# Side chains at the interface of a PhnG minibinder

Target, the bacterial phosphonate C-P lyase system protein PhnG: MTDAHAFSSSTDATPEFTDRQFWMSVLARADLSDLESYWQNLSDRPEYRHLRKPEIGMAMVRGRAGGTGSPFNLGEVTLTRCVVELDAGVQGFGYVTGRSRRHAELAALFDGLMQEDSSQHGPALIQPLHKKWLGRRDQVSRKAAATKVNFMTMVRGS

Starting binder, 67 residues: MKLTPEMREVAEDNIVDALAEWVVKNNDGFDVLVEVDISPLPDGKGYLYKVIVTKKDPKLEVYYIVN

Computed backbone of the complex, before any changes:
Amino acid sequence: MTDAHAFSSSTDATPEFTDRQFWMSVLARADLSDLESYWQNLSDRPEYRHLRKPEIGMAMVRGRAGGTGSPFNLGEVTLTRCVVELDAGVQGFGYVTGRSRRHAELAALFDGLMQEDSSQHGPALIQPLHKKWLGRRDQVSRKAAATKVNFMTMVRGS
Amino acid sequence: MKLTPEMREVAEDNIVDALAEWVVKNNDGFDVLVEVDISPLPDGKGYLYKVIVTKKDPKLEVYYIVN
Repeated sequence: MTDAHAFSSSTDATPEFTDRQFWMSVLARADLSDLESYWQNLSDRPEYRHLRKPEIGMAMVRGRAGGTGSPFNLGEVTLTRCVVELDAGVQGFGYVTGRSRRHAELAALFDGLMQEDSSQHGPALIQPLHKKWLGRRDQVSRKAAATKVNFMTMVRGS
Repeated sequence: MKLTPEMREVAEDNIVDALAEWVVKNNDGFDVLVEVDISPLPDGKGYLYKVIVTKKDPKLEVYYIVN
């Protein structure tokens, strides 16, 4: 029989994302103007507070020349992070590349709103954003070629 | 080796995905360091992107093969 390569049905042909991992990635790739428009048109904006105000940071990128040799610094990727708590107590996390503090804040807000009511915000926000991203870019080879490799560095059931 | 715009875009996508996974597994996204190591594959046909997310304890490593 098959080994638990989980024919979890969903063949968006997506990697093995959880629903939350998926929408967090969609929010990170979205256009800020689309996020802002949705927020401004939202009839029931939640009250919220920052657990972590938007903060710009970076991730180091290292590489090897020619396939061998010592690792060296290739550069950095800028990251902006934000964490909010919605009035109902749900915490939303926003992680985006780049330096837009507002983008990270909206990503956090919508992560929180998706946790509260994905049946409303999934079709109204997440799916259209994802479709726009797919249509705008030919994320063809690079994205389709990426394969996540899980090493057994985690979980040791017992 | 030089960080091309294409490689940067791939690294950015992988970082976002790895951080999202971190949050789902840890229910916590504060105070992590993120690093990416890019190595050519042995056959010369692609790259391994190793995304390392570190909190004081524990650490998560996520590997992506991109051809």

The site on PhnG combines a helix, a sheet bearing hydrophobic patches and several arginines, and a strand near the C-terminus. The binder lays its first helix across the target's helix and sheet, and pairs its first and third strands with target strands.

Every structure and binding effect described here is a computational prediction, not a measurement. Each mutant is made from and compared with the reference, the best design so far. Target residues are labelled as such; all others belong to the binder.

## The first helix and first strand

Problem: True or false: isoleucine in place of Val16 strengthens predicted binding.

Solution: True, predicted binding improves. From the first helix, valine rests against target Ser25 and Ala28. Isoleucine keeps both and also reaches target Val96 and Thr97, so its extra carbon probably fills space between the target's helix and sheet. Ile16 joins the reference.

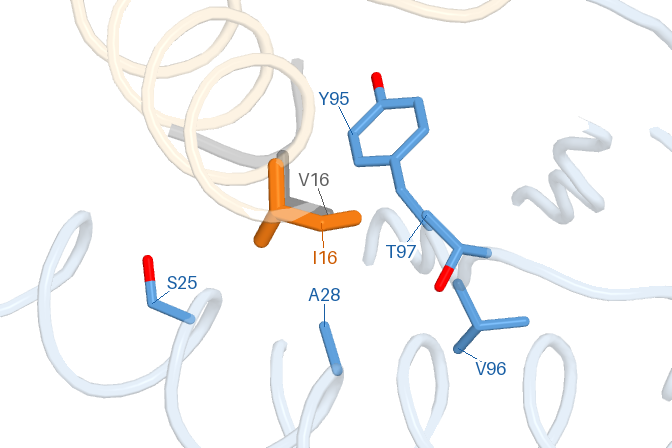
Isoleucine (orange) in place of Val16 (gray), with target Ser25, Ala28, Tyr95, Val96 and Thr97 (blue). Here and below, any dashes link polar atoms that lie close in one sampled model; the text counts only contacts that most of the models share.

Problem: Good or bad for modelled binding: glutamate in place of Asp37?

Solution: Neither, by prediction. On the first strand, aspartate forms a salt bridge with target Arg62, while the longer glutamate pairs with target Arg64. The trade appears even, and Asp37 stays.

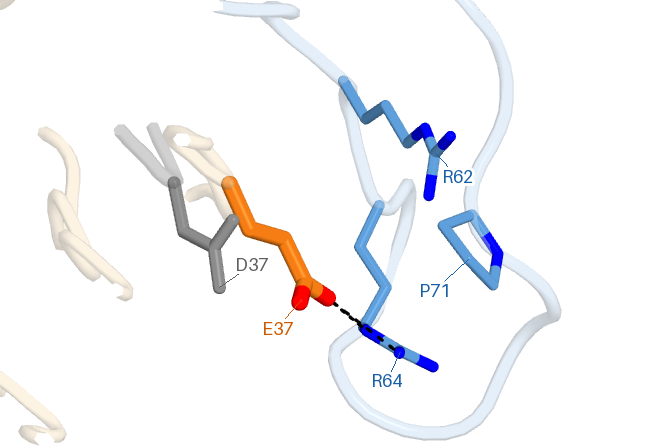
Glutamate in place of Asp37, with target Arg62, Arg64 and Pro71.

## The second strand

Problem: Does arginine in place of Tyr49 weaken the predicted interaction?

Solution: Yes, the prediction is far weaker. Neither side chain holds a lasting contact with the target, yet the binder moves and Ile38 loses its backbone hydrogen bond to target Arg64. Tyrosine may support the binder's own fold, and it is retained.

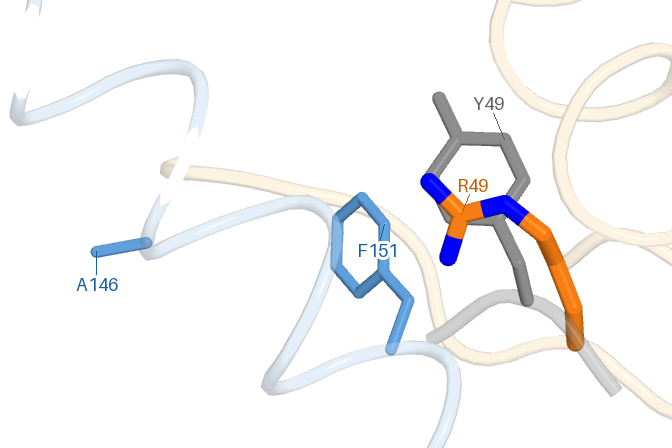
Arginine in place of Tyr49, with target Ala146 and Phe151.

Problem: True or false: arginine in place of Val53 strengthens computed binding.

Solution: False; computed binding gets much weaker. Again neither residue steadily engages the target, but the binder resettles, and Asp17 loses a backbone hydrogen bond to target Gln21. A long, charged side chain plausibly disturbs a strand that suits compact, hydrophobic valine. Val53 stays.

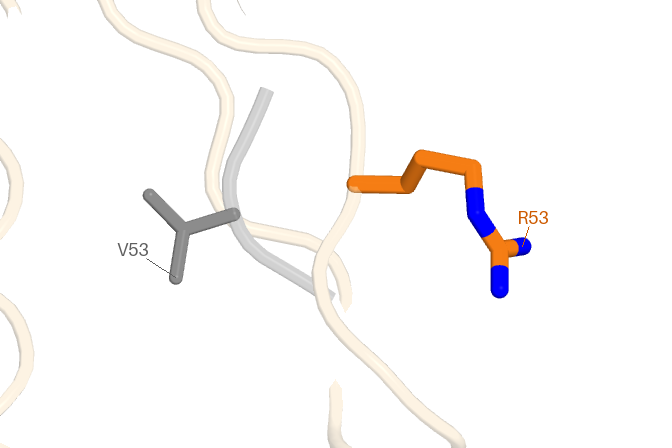
Arginine in place of Val53, with the old binder overlaid on the new pose.

## The first helix and the loop after it

Problem: Good or bad for predicted binding: aspartate in place of Val32?

Solution: Neither good nor bad in the model. This loop position loses its backbone hydrogen bond to target Arg81. As the binder shifts, neighbouring Asp31 gains a salt bridge to that arginine, which may compensate. The reference stands.

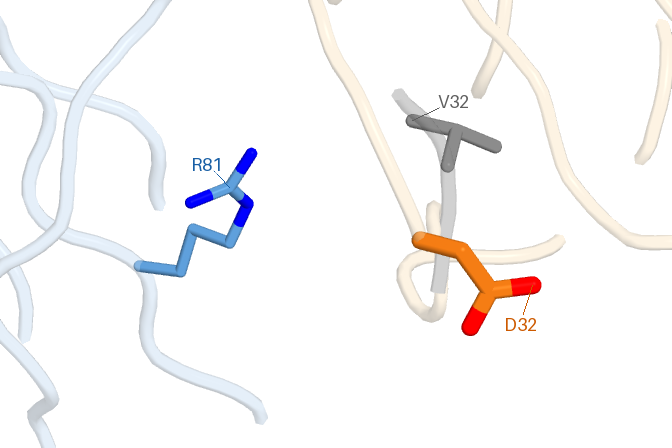
Aspartate in place of Val32, with target Arg81.

Problem: Does methionine in place of Asn14 weaken the modelled interaction?

Solution: No, the modelled interaction is essentially unaffected. Either side chain at this helix position only grazes target Ala146, so methionine seems to have little surface to cover. The binder moves and Val34 loses its backbone pairing with target Met60, at no evident cost. Asn14 stays.

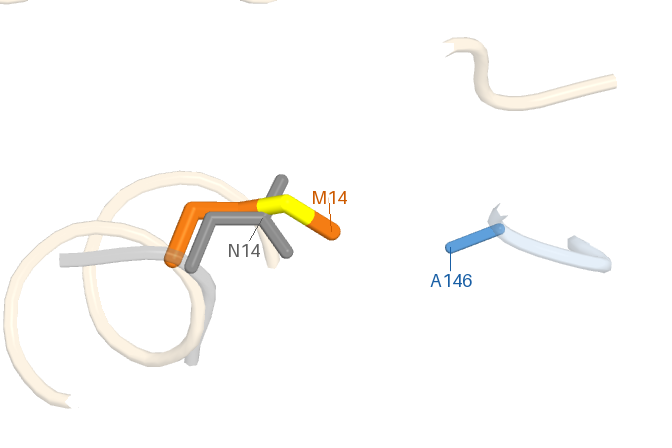
Methionine in place of Asn14, with target Ala146.

Problem: True or false: tyrosine in place of Phe30 strengthens predicted binding.

Solution: False; predicted binding is essentially unchanged. The loop's phenylalanine lies against target Arg52, Arg81 and Val83. Tyrosine, in a shifted pose, keeps target Arg52 and Val83, and its hydroxyl finds no hydrogen-bond partner on the target. Phe30 remains.

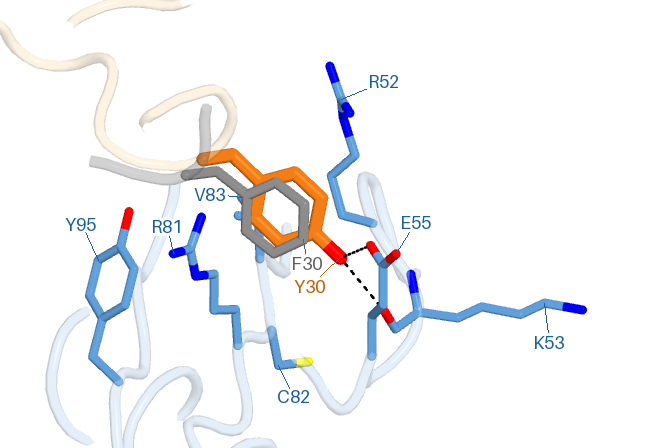
Tyrosine in place of Phe30, with target Arg52, Arg81, Val83 and Tyr95.

Problem: Good or bad for computed binding: isoleucine in place of Phe30?

Solution: Neither, as computed. The smaller isoleucine retains only target Val83, while the binder readjusts and Tyr63 meets target Phe151. An aromatic ring appears dispensable here, though the reference keeps it.

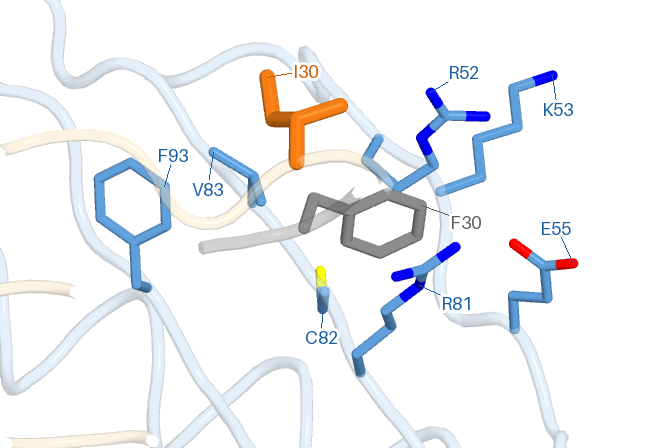
Isoleucine in place of Phe30, with target Arg52, Arg81, Val83 and Phe93.

## The first strand and the N-terminal loop

Problem: Does histidine in place of Glu35 weaken the predicted interaction?

Solution: No, the predicted interaction tightens. Glutamate on the first strand forms a salt bridge with target Arg62. Histidine hydrogen-bonds to that arginine and also leans on target Met60. Combining polar contact with ring packing may outweigh the losses, which include Val34's backbone bond to target Met60. His35 is carried forward.

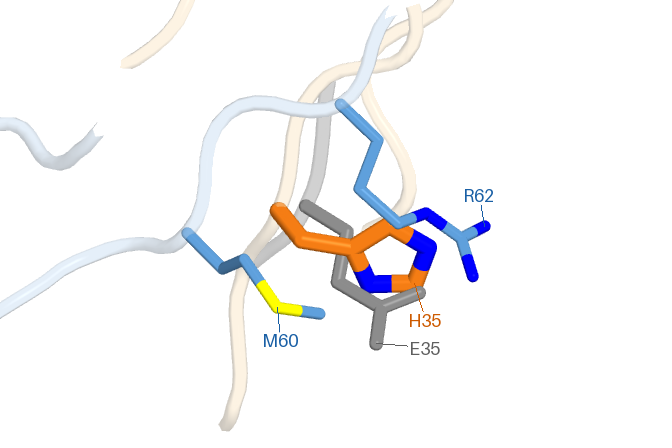
Histidine in place of Glu35, with target Met60 and Arg62.

Problem: True or false: proline in place of Asp37 strengthens modelled binding.

Solution: False; modelled binding gets far weaker. In this reference, aspartate forms salt bridges with both target Arg62 and Arg64. Proline merely brushes the former, and the binder is displaced. Besides removing the charge, its rigid ring probably strains a strand that pairs with the target. Asp37 stays.

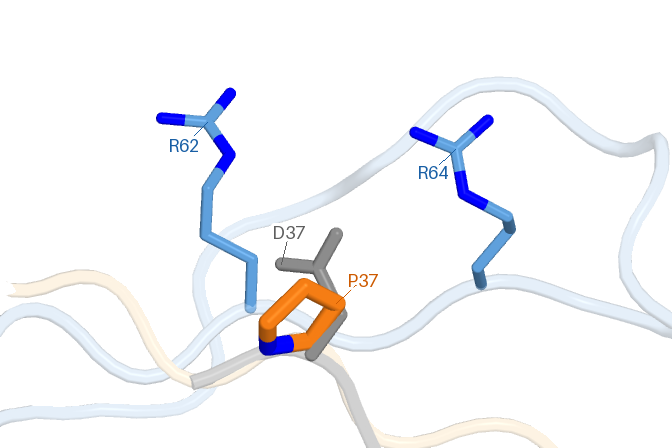
Proline in place of Asp37, with target Arg62 and Arg64.

Problem: Good or bad for predicted binding: isoleucine in place of Leu3?

Solution: Bad, the prediction says. From the N-terminal loop, both isomers touch target Val61 and Leu74, so the local contacts do not explain the drop. Elsewhere, Asp37 loses its salt bridge to target Arg64, which may contribute. Leu3 is kept.

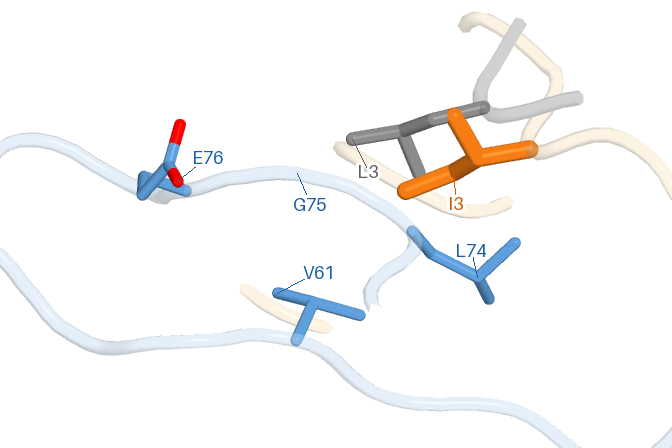
Isoleucine in place of Leu3, with target Val61, Leu74, Gly75 and Glu76.

Problem: With His35 present, does glutamate in place of Asp37 weaken the computed interaction?

Solution: No, the computed interaction is essentially unaffected. Glutamate lets go of target Arg62 but keeps the salt bridge to target Arg64, which apparently suffices. The reference stands.

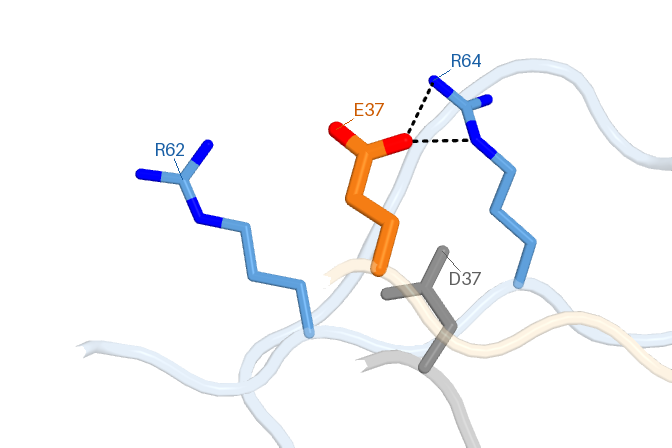
Glutamate in place of Asp37, with target Arg62 and Arg64.

Problem: True or false: tryptophan in place of Asp37 strengthens predicted binding.

Solution: False; predicted binding gets weaker. The large ring settles against target Arg62 and Pro71, but the salt bridges are gone. Since glutamate is tolerated while proline and tryptophan fare worse, this arginine pair seems to favor an acid. Asp37 remains.

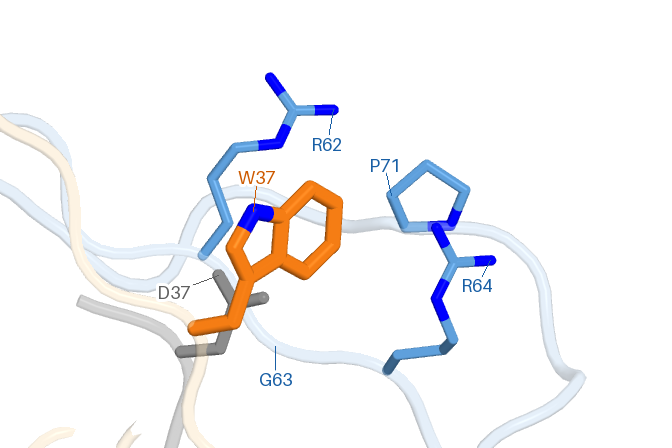
Tryptophan in place of Asp37, with target Arg62, Gly63, Arg64 and Pro71.

## The strands that pair with the target

Problem: Good or bad for modelled binding: lysine in place of Pro58?

Solution: Good, with a large predicted gain. On the third strand, proline has no persistent target contact, and lysine only skims target Thr153, Met154 and Val155, too little to explain the effect. Removing proline may let the strand pair more comfortably with the target's C-terminal stretch. Farther away, Val23 gains contact with target Tyr95, and Phe30 with target Gln91. Lys58 joins the reference.

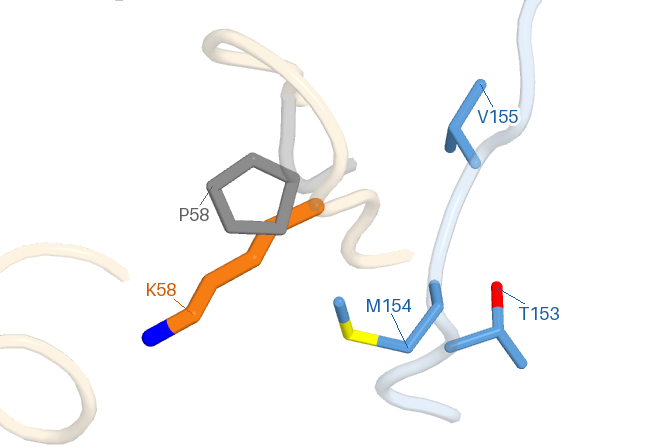
Lysine in place of Pro58, with target Thr153, Met154 and Val155.

Problem: Does arginine in place of Lys59 weaken the predicted interaction?

Solution: No, the prediction is about the same. Arginine gives up lysine's contact with target Val155 but preserves the backbone hydrogen bond to target Thr153. The main chain probably matters most at this third-strand position. Lys59 stays.

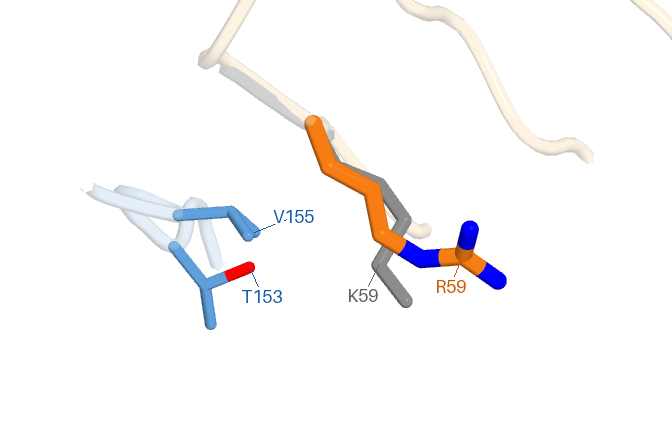
Arginine in place of Lys59, with target Thr153 and Val155.

Problem: True or false: glutamate in place of Ile38 strengthens computed binding.

Solution: False; computed binding weakens. This first-strand position keeps its backbone bonds to target Arg62 and Arg64 and still touches target Leu74, but loses target Val61. A carboxylate likely suits that hydrophobic patch poorly. Ile38 is retained.

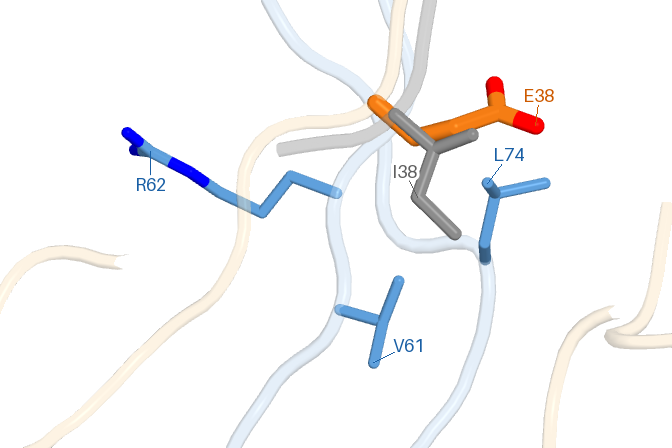
Glutamate in place of Ile38, with target Val61, Arg62 and Leu74.

## Where helix meets helix

Problem: Good or bad for predicted binding: histidine in place of Val24?

Solution: Neither, in the model. Both residues sit against Arg20 and Gln21 of the target's helix. Val23 and Asn27 pick up contacts with target Arg20 without clear benefit, so Val24 stays.

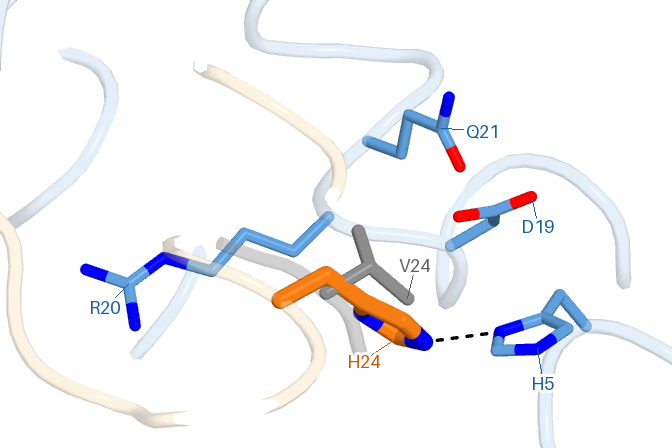
Histidine in place of Val24, with target His5, Asp19, Arg20 and Gln21.

Problem: Does asparagine in place of Glu21 weaken the modelled interaction?

Solution: No, the modelled interaction is essentially unaffected. The binder shifts, and this helix position still touches target Gln21 but loses its salt bridge to target Lys148 and hydrogen bond to target Asn150. Competition from water may make those bonds worth little. The reference stands.

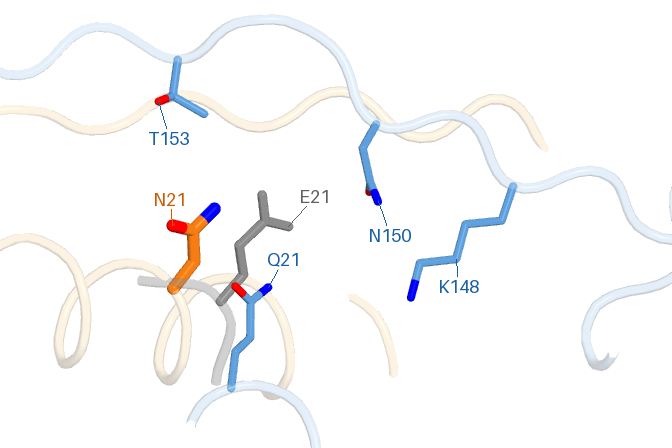
Asparagine in place of Glu21, with target Gln21, Lys148, Asn150 and Thr153.

## The whole interface

The best design carries Ile16, His35 and Lys58. It is predicted to bind far better than the start, with a confidently modelled interface.

Its sequence: MKLTPEMREVAEDNIIDALAEWVVKNNDGFDVLVHVDISPLPDGKGYLYKVIVTKKDKKLEVYYIVN

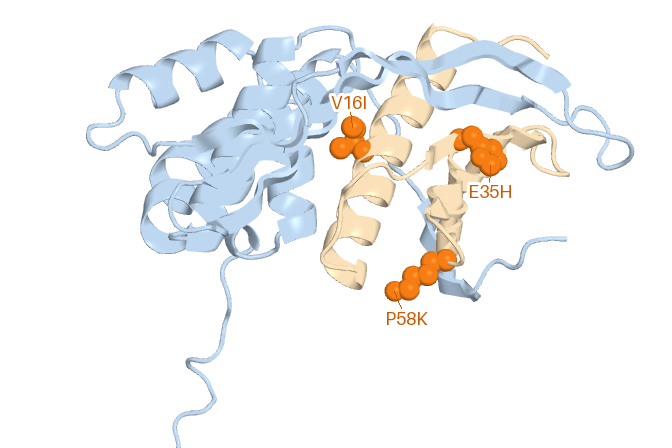
The final complex, with the target pale blue, the binder pale orange and side chains that differ from the start as orange spheres.

The predictions favor a binder that pairs backbones with PhnG in two places: through positions 36 and 38, and along positions 57 to 65. Among hydrophobic side chains, they prefer isoleucine at 16, between the target's helix and sheet, and leucine at 3 with isoleucine at 38, over target Val61 and Leu74. Beside target Arg62 and Arg64, they favor histidine at 35 and either acid at 37. Lysine is strongly preferred to proline at 58, probably for the backbone's sake. Position 30 accepts phenylalanine, tyrosine or isoleucine, and positions 14, 21, 24, 32 and 59 tolerate the alternatives tried.

The predictions argue against proline at 37 or 58, tryptophan at 37, an acid at 38 and isoleucine at 3. They also strongly disfavor arginine at 49 or 53, where tyrosine and valine seem to support the fold behind the interface.